# Mutations in a minibinder against an Imm51 family immunity protein

The target was an Imm51 family immunity protein from Corynebacterium.

Target sequence: MATDTPELFRLMDREGVSNLFAATDTGAISEEVEEVVSKAGYEPHGYFIEGLASFLLASNGQAPEELSFDSEAGMFSVIGSKEVLGPLKQQLSELFANPSELKKIIDRAVAAGVELED

Starting binder sequence: SFQEDLKLYKRLFLEFDFEYYEAMKKAKSEERRREIEAFYGILFSILEDFLDAIMEERRRRQAQ

The two are predicted to dock like this:
């Protein structure tokens, strides 16, 4: 029965507005993920996740033309089409559930020169 | 504005959802779980009314 930890990444879809968002200050991010991010030199706040999301979209060859990021330190948030945001939600959820894979993506984003902070 | 109101909605939604999860995690009886579901059901209904108002204002501004 799915009464475990609530999903970190939430996708709202209402009247043609789709918004993928996550709270970064509720304790939903695991200690293992926080350690991986901290050892890489970052904080797992909204701006960090925004940078990671941008890297993933570029790596997938996706055109972020309709995306509008409005993240804060305490909340990652991006508005766009559900066709783009649905797969992005899945990718981010898998990374934040798998710290070793998250580390690999962070290392690749850094090597590519992506800004993972403010 | 629409973005500011939506941010407030999202913040409240995430906070209530986390509080709901924590309360359900602590619940030791089916009766207590039903009480928690009823209470947060009311809160989420209020949030849905807030979102409805946000979307109505968006439609109004786009119509003009």
């Amino acid at each position: 029965m799915a009464t475990d930890t609530p999903e970190l990444f939430r996708l709202m879809d209402r009247e043609g507005v789709s918004n993928l968002f996550a709270a970064t200050d509720t304790g939903a991010i695991s200690e293992e993920v926080e350690e991986v991010v901290s050892k890489a030199g970052y904080e797992p706040h909204g701006y960090f996740i925004e940078g990671l999301a941008s890297f993933l979209l570029a790596s997938n060859g996706q055109a972020p033309e309709e995306l509008s990021f409005d993240s804060e330190a305490g909340m990652f948030s991006v508005i766009g089409s559900k066709e783009v945001l649905g797969p992005l939600k899945q990718q981010l959820s898998e990374l934040f559930a798998n710290p070793s894979e998250l580390k690999k993506i962070i290392d690749r984003a850094v090597a590519a020169g992506v800004e993972l902070e403010d | 504005s629409f973005q500011e109101d939506l941010k407030l909605y999202k913040r409240l939604f995430l906070e209530f959802d986390f509080e709901y999860y924590e309360a359900m995690k602590k619940a030791k009886s089916e009766e207590r779980r039903r009480e928690i579901e009823a209470f947060y059901g009311i809160l989420f209904s209020i949030l849905e009314d807030f979102l409805d108002a946000i979307m109505e204002e968006r439609r109004r501004r786009q119509a003009q």

The structures and binding effects described here came from prediction, not measurement.

1. Methionine 55 to arginine with arginine 58 to leucine gave a large predicted regression from the starting design. On the binder's second helix, Met55 had rested against target Arg14 and Glu15, and Arg58 against target Val17. The mutant could not be placed reliably on the target. A positive charge beside target Arg14 may have been unwelcome, but neither mutation was tested alone.

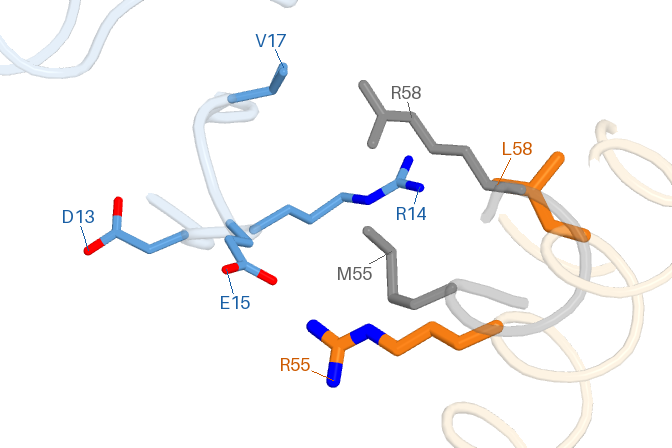
Methionine 55 to arginine and arginine 58 to leucine near target Arg14, Glu15 and Val17, with old side chains gray, new ones orange and target residues blue. Only one of the repeated predictions is pictured each time, with dashes for its possible hydrogen bonds; some don't hold up in repeat predictions, and the text doesn't count them.

2. In the model, leucine 14 to lysine with tyrosine 21 to phenylalanine left the binder far worse at binding. On the first helix, Leu14 had covered target Phe21, Ala22 and Ala23, while Tyr21 lay along target Asp4, Thr5 and Pro6. No dependable binding arrangement emerged. Burying a lysine on that nonpolar strand surface would plausibly cost more than losing the tyrosine hydroxyl.

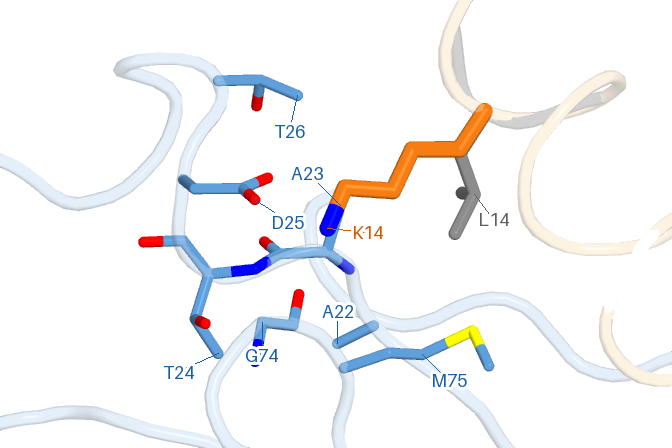
Leucine 14 to lysine, overlaid on the earlier pose near target Ala22, Ala23 and Met75.

3. Grafting glutamate 48 to tyrosine and arginine 58 to lysine onto the starting design greatly loosened its predicted grip. Binder Glu48 had formed a salt bridge with target Arg14, and binder Arg58 had touched target Val17. The mutant's position was uncertain, leaving open whether the bulky ring, the lost charge or the shorter lysine was responsible.

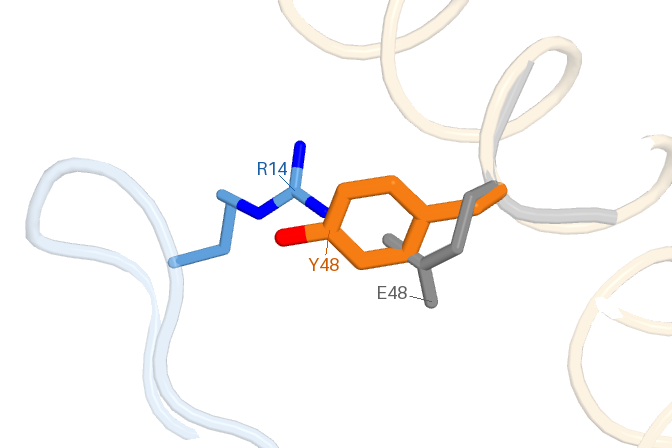
Glutamate 48 to tyrosine, overlaid on the earlier pose beside target Arg14.

4. With phenylalanine 2 to methionine and glutamate 48 to glutamine, binding would probably be severely compromised. The mutations removed the binder's ring from target Val17 and neutralized a partner of target Arg14. Both largely preserved side-chain size, yet the model found no convincing complex, and the old contacts did not explain so large an effect.

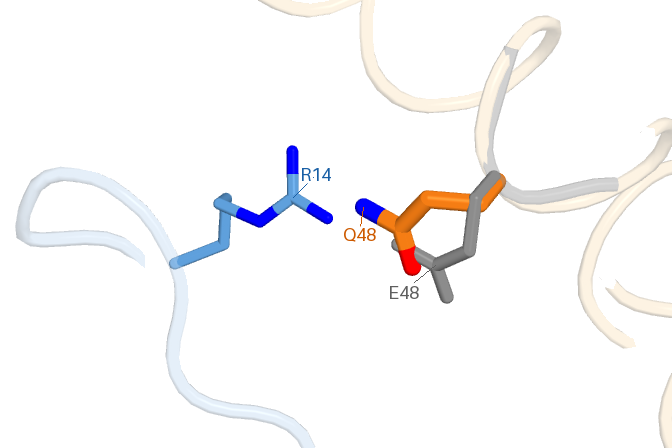
Glutamate 48 to glutamine, superimposed on the earlier pose beside target Arg14.

5. All told, the mutant carrying glutamine 3 to tyrosine and tyrosine 21 to histidine was predicted to bind more strongly. Binder Gln3 had made no lasting contact, whereas Tyr3 reached target Ile79. The smaller binder His21 kept target Pro6 but gave up Asp4 and Thr5. New nonpolar contact near the start of the first helix may have supplied the gain, though the effects were not separated. This became the best design so far.

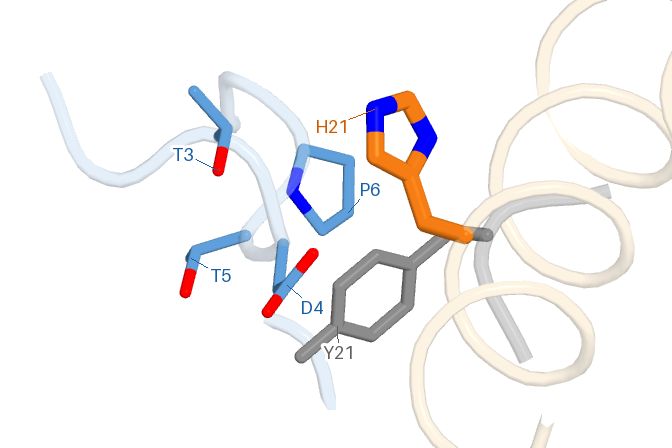
Tyrosine 21 to histidine beside target Thr3, Asp4, Thr5 and Pro6.

6. Phenylalanine 13 to tyrosine with arginine 59 to glutamate was a predicted regression from the best design so far. Binder Tyr13 still lay against target Arg10 and Phe21 and added a hydrogen bond to that arginine, while binder Met55 gained target Val17. At binder position 59, however, a salt bridge with target Glu15 became an encounter between negative charges. That repulsion may have outweighed the additions.

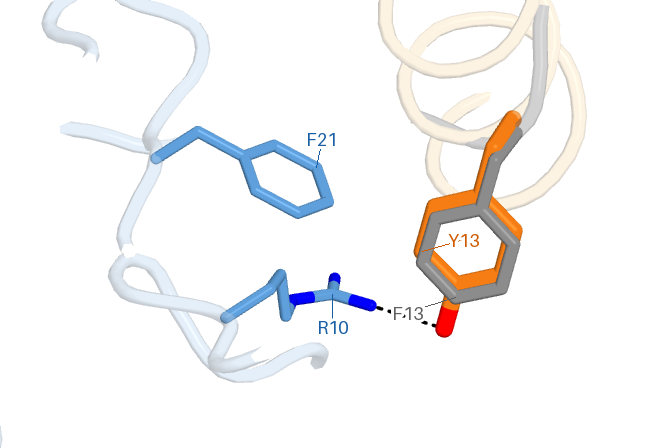
Phenylalanine 13 to tyrosine beside target Arg10 and Phe21.

7. In the model, lysine 10 to tryptophan with arginine 59 to tyrosine left the binder much worse at binding. Binder Lys10 had hydrogen-bonded to target Asn19 and Ser77 while lying against Phe21 and Met75. The mutant had no trustworthy placement. A rigid double ring probably crowded this site, and binder Tyr59 could not replace the salt bridge to target Glu15.

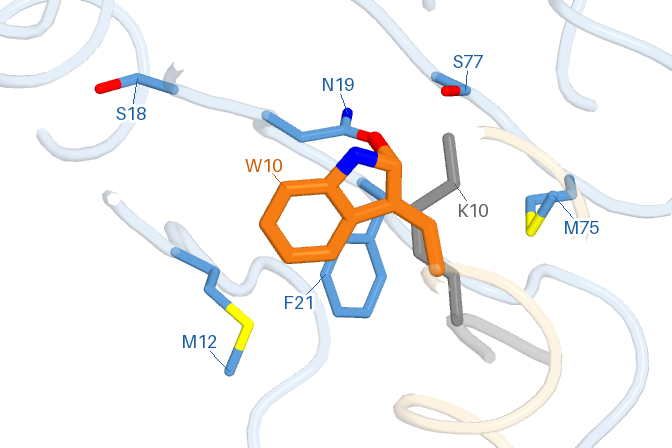
Lysine 10 to tryptophan among target Asn19, Phe21, Met75 and Ser77.

8. Introducing phenylalanine 2 to leucine and tyrosine 3 to phenylalanine loosened the predicted grip. Binder Leu2 no longer held target Val17, and binder Phe3 met target Asp70 instead of Ile79. Although binder Leu14 picked up target Arg10, the start of the helix had lost two nonpolar partners, a likely source of the decline.

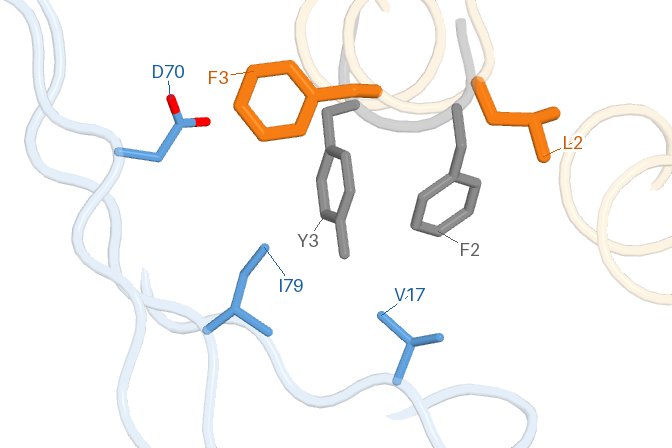
Phenylalanine 2 to leucine and tyrosine 3 to phenylalanine near target Val17, Asp70 and Ile79.

9. With lysine 10 to aspartate and glutamate 48 to lysine, binding would probably be badly compromised. These charge reversals left no credible model of the complex. In the earlier arrangement, binder Asp10 would have brought a carboxylate, which is costly to strip of water, toward target Phe21 and Met75. Binder Lys48 would have faced the like charge of target Arg14. Either could have sufficed.

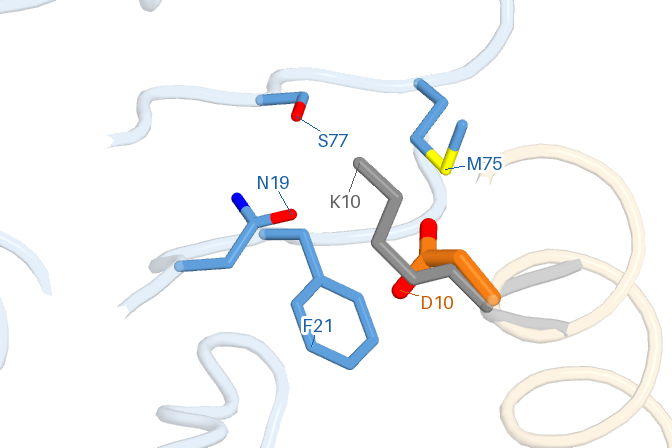
Lysine 10 to aspartate, overlaid on the earlier pose among target Asn19, Phe21, Met75 and Ser77.

10. Overall, the mutant with phenylalanine 13 to glutamine and aspartate 52 to glutamate was predicted to bind more weakly. Binder Gln13 hydrogen-bonded to target Arg10 but lost the ring's contact with target Phe21. The longer binder Glu52 kept the salt bridge to target Arg14 while approaching the negative Glu15. Binder Leu14 gained target Arg10, and binder Leu51 lost target Met12. Reduced nonpolar contact and added repulsion could both have contributed.

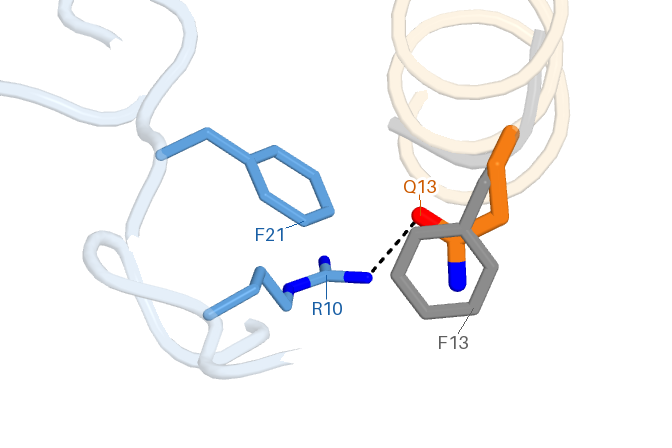
Phenylalanine 13 to glutamine beside target Arg10 and Phe21.

11. Lysine 10 to phenylalanine with phenylalanine 13 to tyrosine gave a steep predicted regression, with no settled position on the target. Both original binder residues had touched target Phe21. Since Tyr13 had been accommodated in mutant 6, the ring at position 10 was the likelier obstacle, echoing the tryptophan mutant.

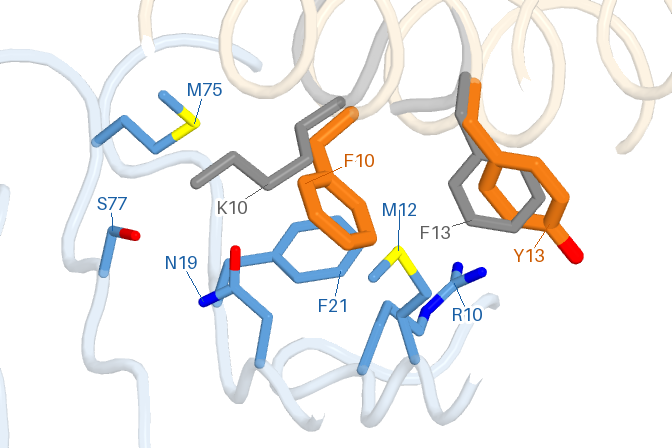
Lysine 10 to phenylalanine and phenylalanine 13 to tyrosine, overlaid on the earlier pose near target Arg10, Asn19, Phe21 and Met75.

12. In the model, lysine 10 to alanine with phenylalanine 18 to alanine left the binder better at binding. Binder Ala10 touched only target Phe21, giving up the lysine's hydrogen bonds, and binder Ala18 still reached target Thr26. Binder Leu6 gained target Ile79, and binder Lys7 gained target Asp70, including a hydrogen bond to its backbone. Binder Arg11 released target Asp25 and Gly74. Smaller side chains may have let the helix settle more comfortably, and alanine also favors helical structure. Both mutations were carried forward.

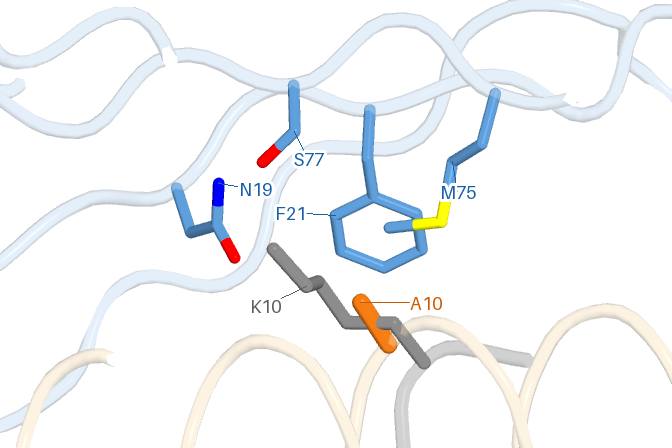
Lysine 10 to alanine among target Asn19, Phe21, Met75 and Ser77.

13. Grafting tyrosine 3 to lysine and methionine 55 to phenylalanine onto the best design so far improved its predicted grip. Binder Lys3 kept target Ile79 and added a hydrogen bond to target Ser68. Binder Phe55 spanned target Met12 and Val17 as well as the methionine's partners, Arg14 and Glu15. A broad ring seemed to suit this patch of nonpolar groups and long side chains, though either mutation could have helped. Both were kept.

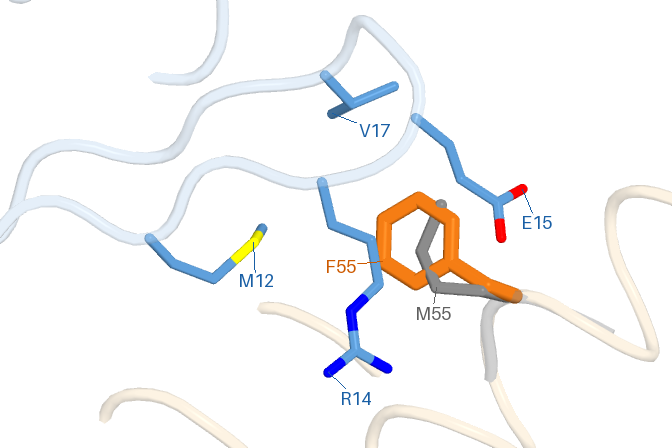
Methionine 55 to phenylalanine against target Met12, Arg14, Glu15 and Val17.

14. With alanine 10 to methionine and phenylalanine 55 to isoleucine, binding would probably be greatly compromised. Binder Met10 reached target Asn19, Met75 and Ser77 besides Phe21, but binder Ile55 retained only target Arg14 and Val17. Binder Phe2, Lys3 and Leu6 lost target Val17, Ile79 and Met12, respectively, and binder Asp52 neared the like-charged target Glu15. Refilling position 10 may have displaced the first helix while the isoleucine covered less surface.

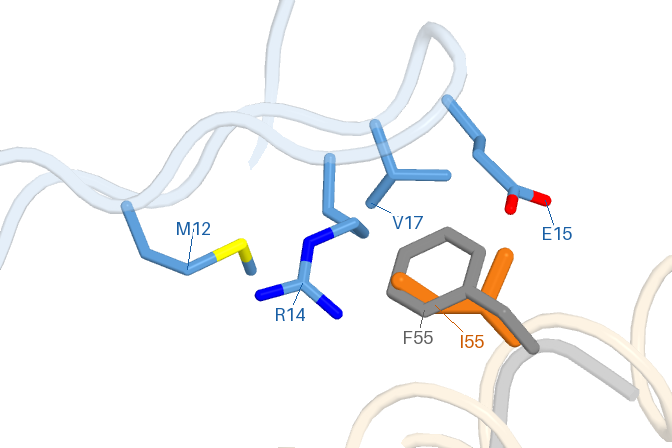
Phenylalanine 55 to isoleucine near target Met12, Arg14, Glu15 and Val17.

15. On balance, the mutant with lysine 7 to arginine and alanine 10 to glutamate was predicted to bind far more weakly. Binder Arg7 preserved the salt bridges to target Asp70 and Glu72, although it nestled against them less. Binder Glu10 restored hydrogen bonds to target Asn19 and Ser77, but placed a charge against Phe21 and Met75. Binder Lys3, Leu6 and Leu14 each lost a nonpolar contact. The new bonds apparently did not repay the burial of charge and the disturbed fit.

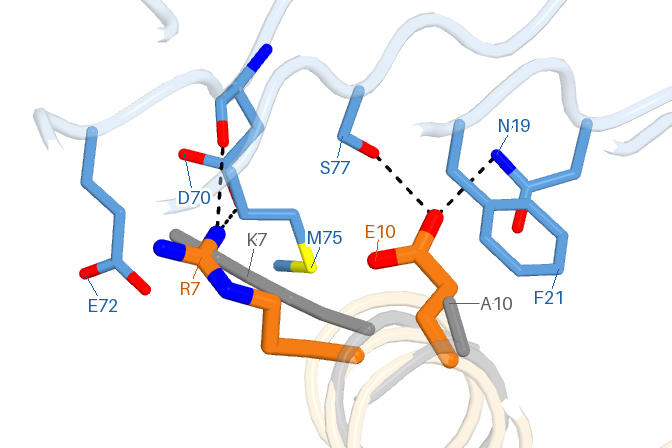
Lysine 7 to arginine and alanine 10 to glutamate near target Asn19, Phe21, Asp70, Glu72, Met75 and Ser77.

16. Histidine 21 to lysine with glutamate 48 to threonine gave essentially no predicted change. Binder Lys21 left target Pro6 and approached the positive target Arg10, while binder Thr48 gave up the salt bridge to target Arg14. Binder Tyr9 lost target Met12, and binder Arg11 exchanged target Glu72 for Asp25 and the Gly74 backbone. That exchange may have compensated, but the contacts did not clearly explain the tolerance. The Glu48 bridge thus appeared dispensable here, cautioning against blaming it alone for earlier losses. Neither mutation was kept.

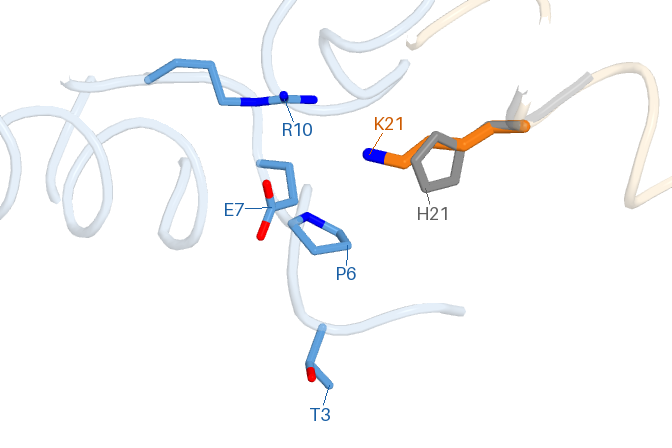
Histidine 21 to lysine near target Thr3, Pro6, Glu7 and Arg10.

17. In the model, leucine 6 to tryptophan with phenylalanine 13 to tryptophan left the binder worse at binding. Binder Trp6 added target Val17, Ser18 and Asn19 to the leucine's partners, Met12 and Ile79. Binder Trp13 kept target Arg10 but traded Phe21 for Met12. Neighboring contacts shifted, with binder Arg11 losing its salt bridge to target Glu72 and binder Leu14 losing target Ala22. The larger rings seemed to gain surface at the expense of fit.

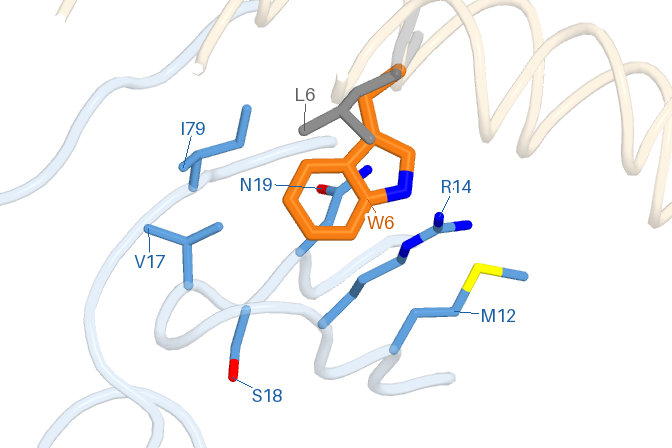
Leucine 6 to tryptophan among target Met12, Val17, Ser18, Asn19 and Ile79.

18. Introducing alanine 18 to methionine and phenylalanine 55 to threonine sharply loosened the predicted grip. Binder Met18 touched target Thr26, just as alanine had. Binder Thr55 retained only target Arg14, abandoning Met12, Glu15 and Val17. The lost coverage was the likelier cause, and threonine, like isoleucine, has a branch near the backbone that suits helices less well.

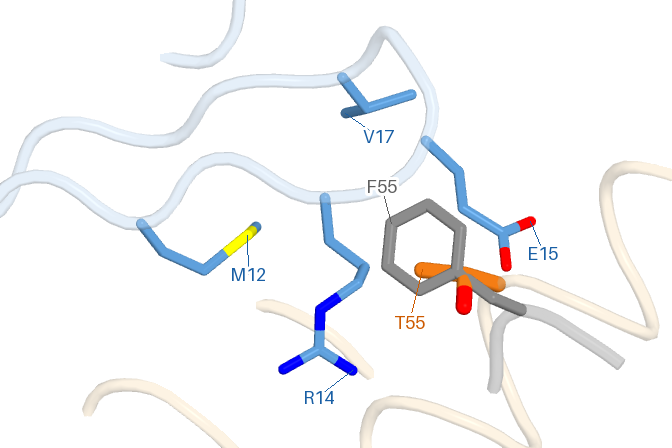
Phenylalanine 55 to threonine near target Met12, Arg14, Glu15 and Val17.

The best design overall was mutant 13, predicted to bind far better than the starting design. It differed from the start by Lys3, Ala10, Ala18, His21 and Phe55.

Final binder sequence: SFKEDLKLYARLFLEFDAEYHEAMKKAKSEERRREIEAFYGILFSILEDFLDAIFEERRRRQAQ

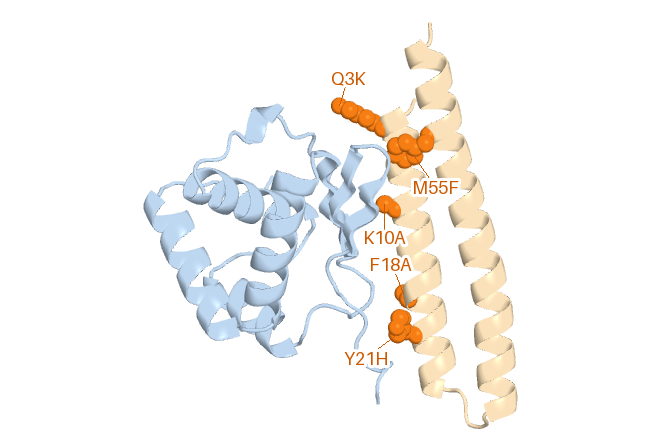
The final complex, with the target pale blue, the binder pale orange and side chains that differ from the start shown as orange spheres.

Because mutations came in pairs, preferences at single positions remained inferences. The predictions favored nonpolar cover for the target's strands: binder Phe2 at target Val17, Leu6 at target Met12 and Ile79, Phe13 and Leu14 around target Phe21, and the broad Phe55 across target Met12, Arg14, Glu15 and Val17. Binder position 10 fared best as alanine, even though longer residues made more contacts there. Alanine sufficed at position 18, and position 21 seemed permissive.

Around this core, the favored design matched the target's charges. Binder Lys7 paired with target Asp70 and Glu72, Arg11 with target Glu72, Asp17 with target Arg10, Asp52 and the replaceable Glu48 with target Arg14, and Arg59 with target Glu15. Binder Lys3 served both target Ile79 and Ser68. The predictions argued against rings or acids at binder position 10, lysine at 14, tryptophans at 6 and 13 together, smaller branched residues or arginine at 55, and negative charge near target Glu15.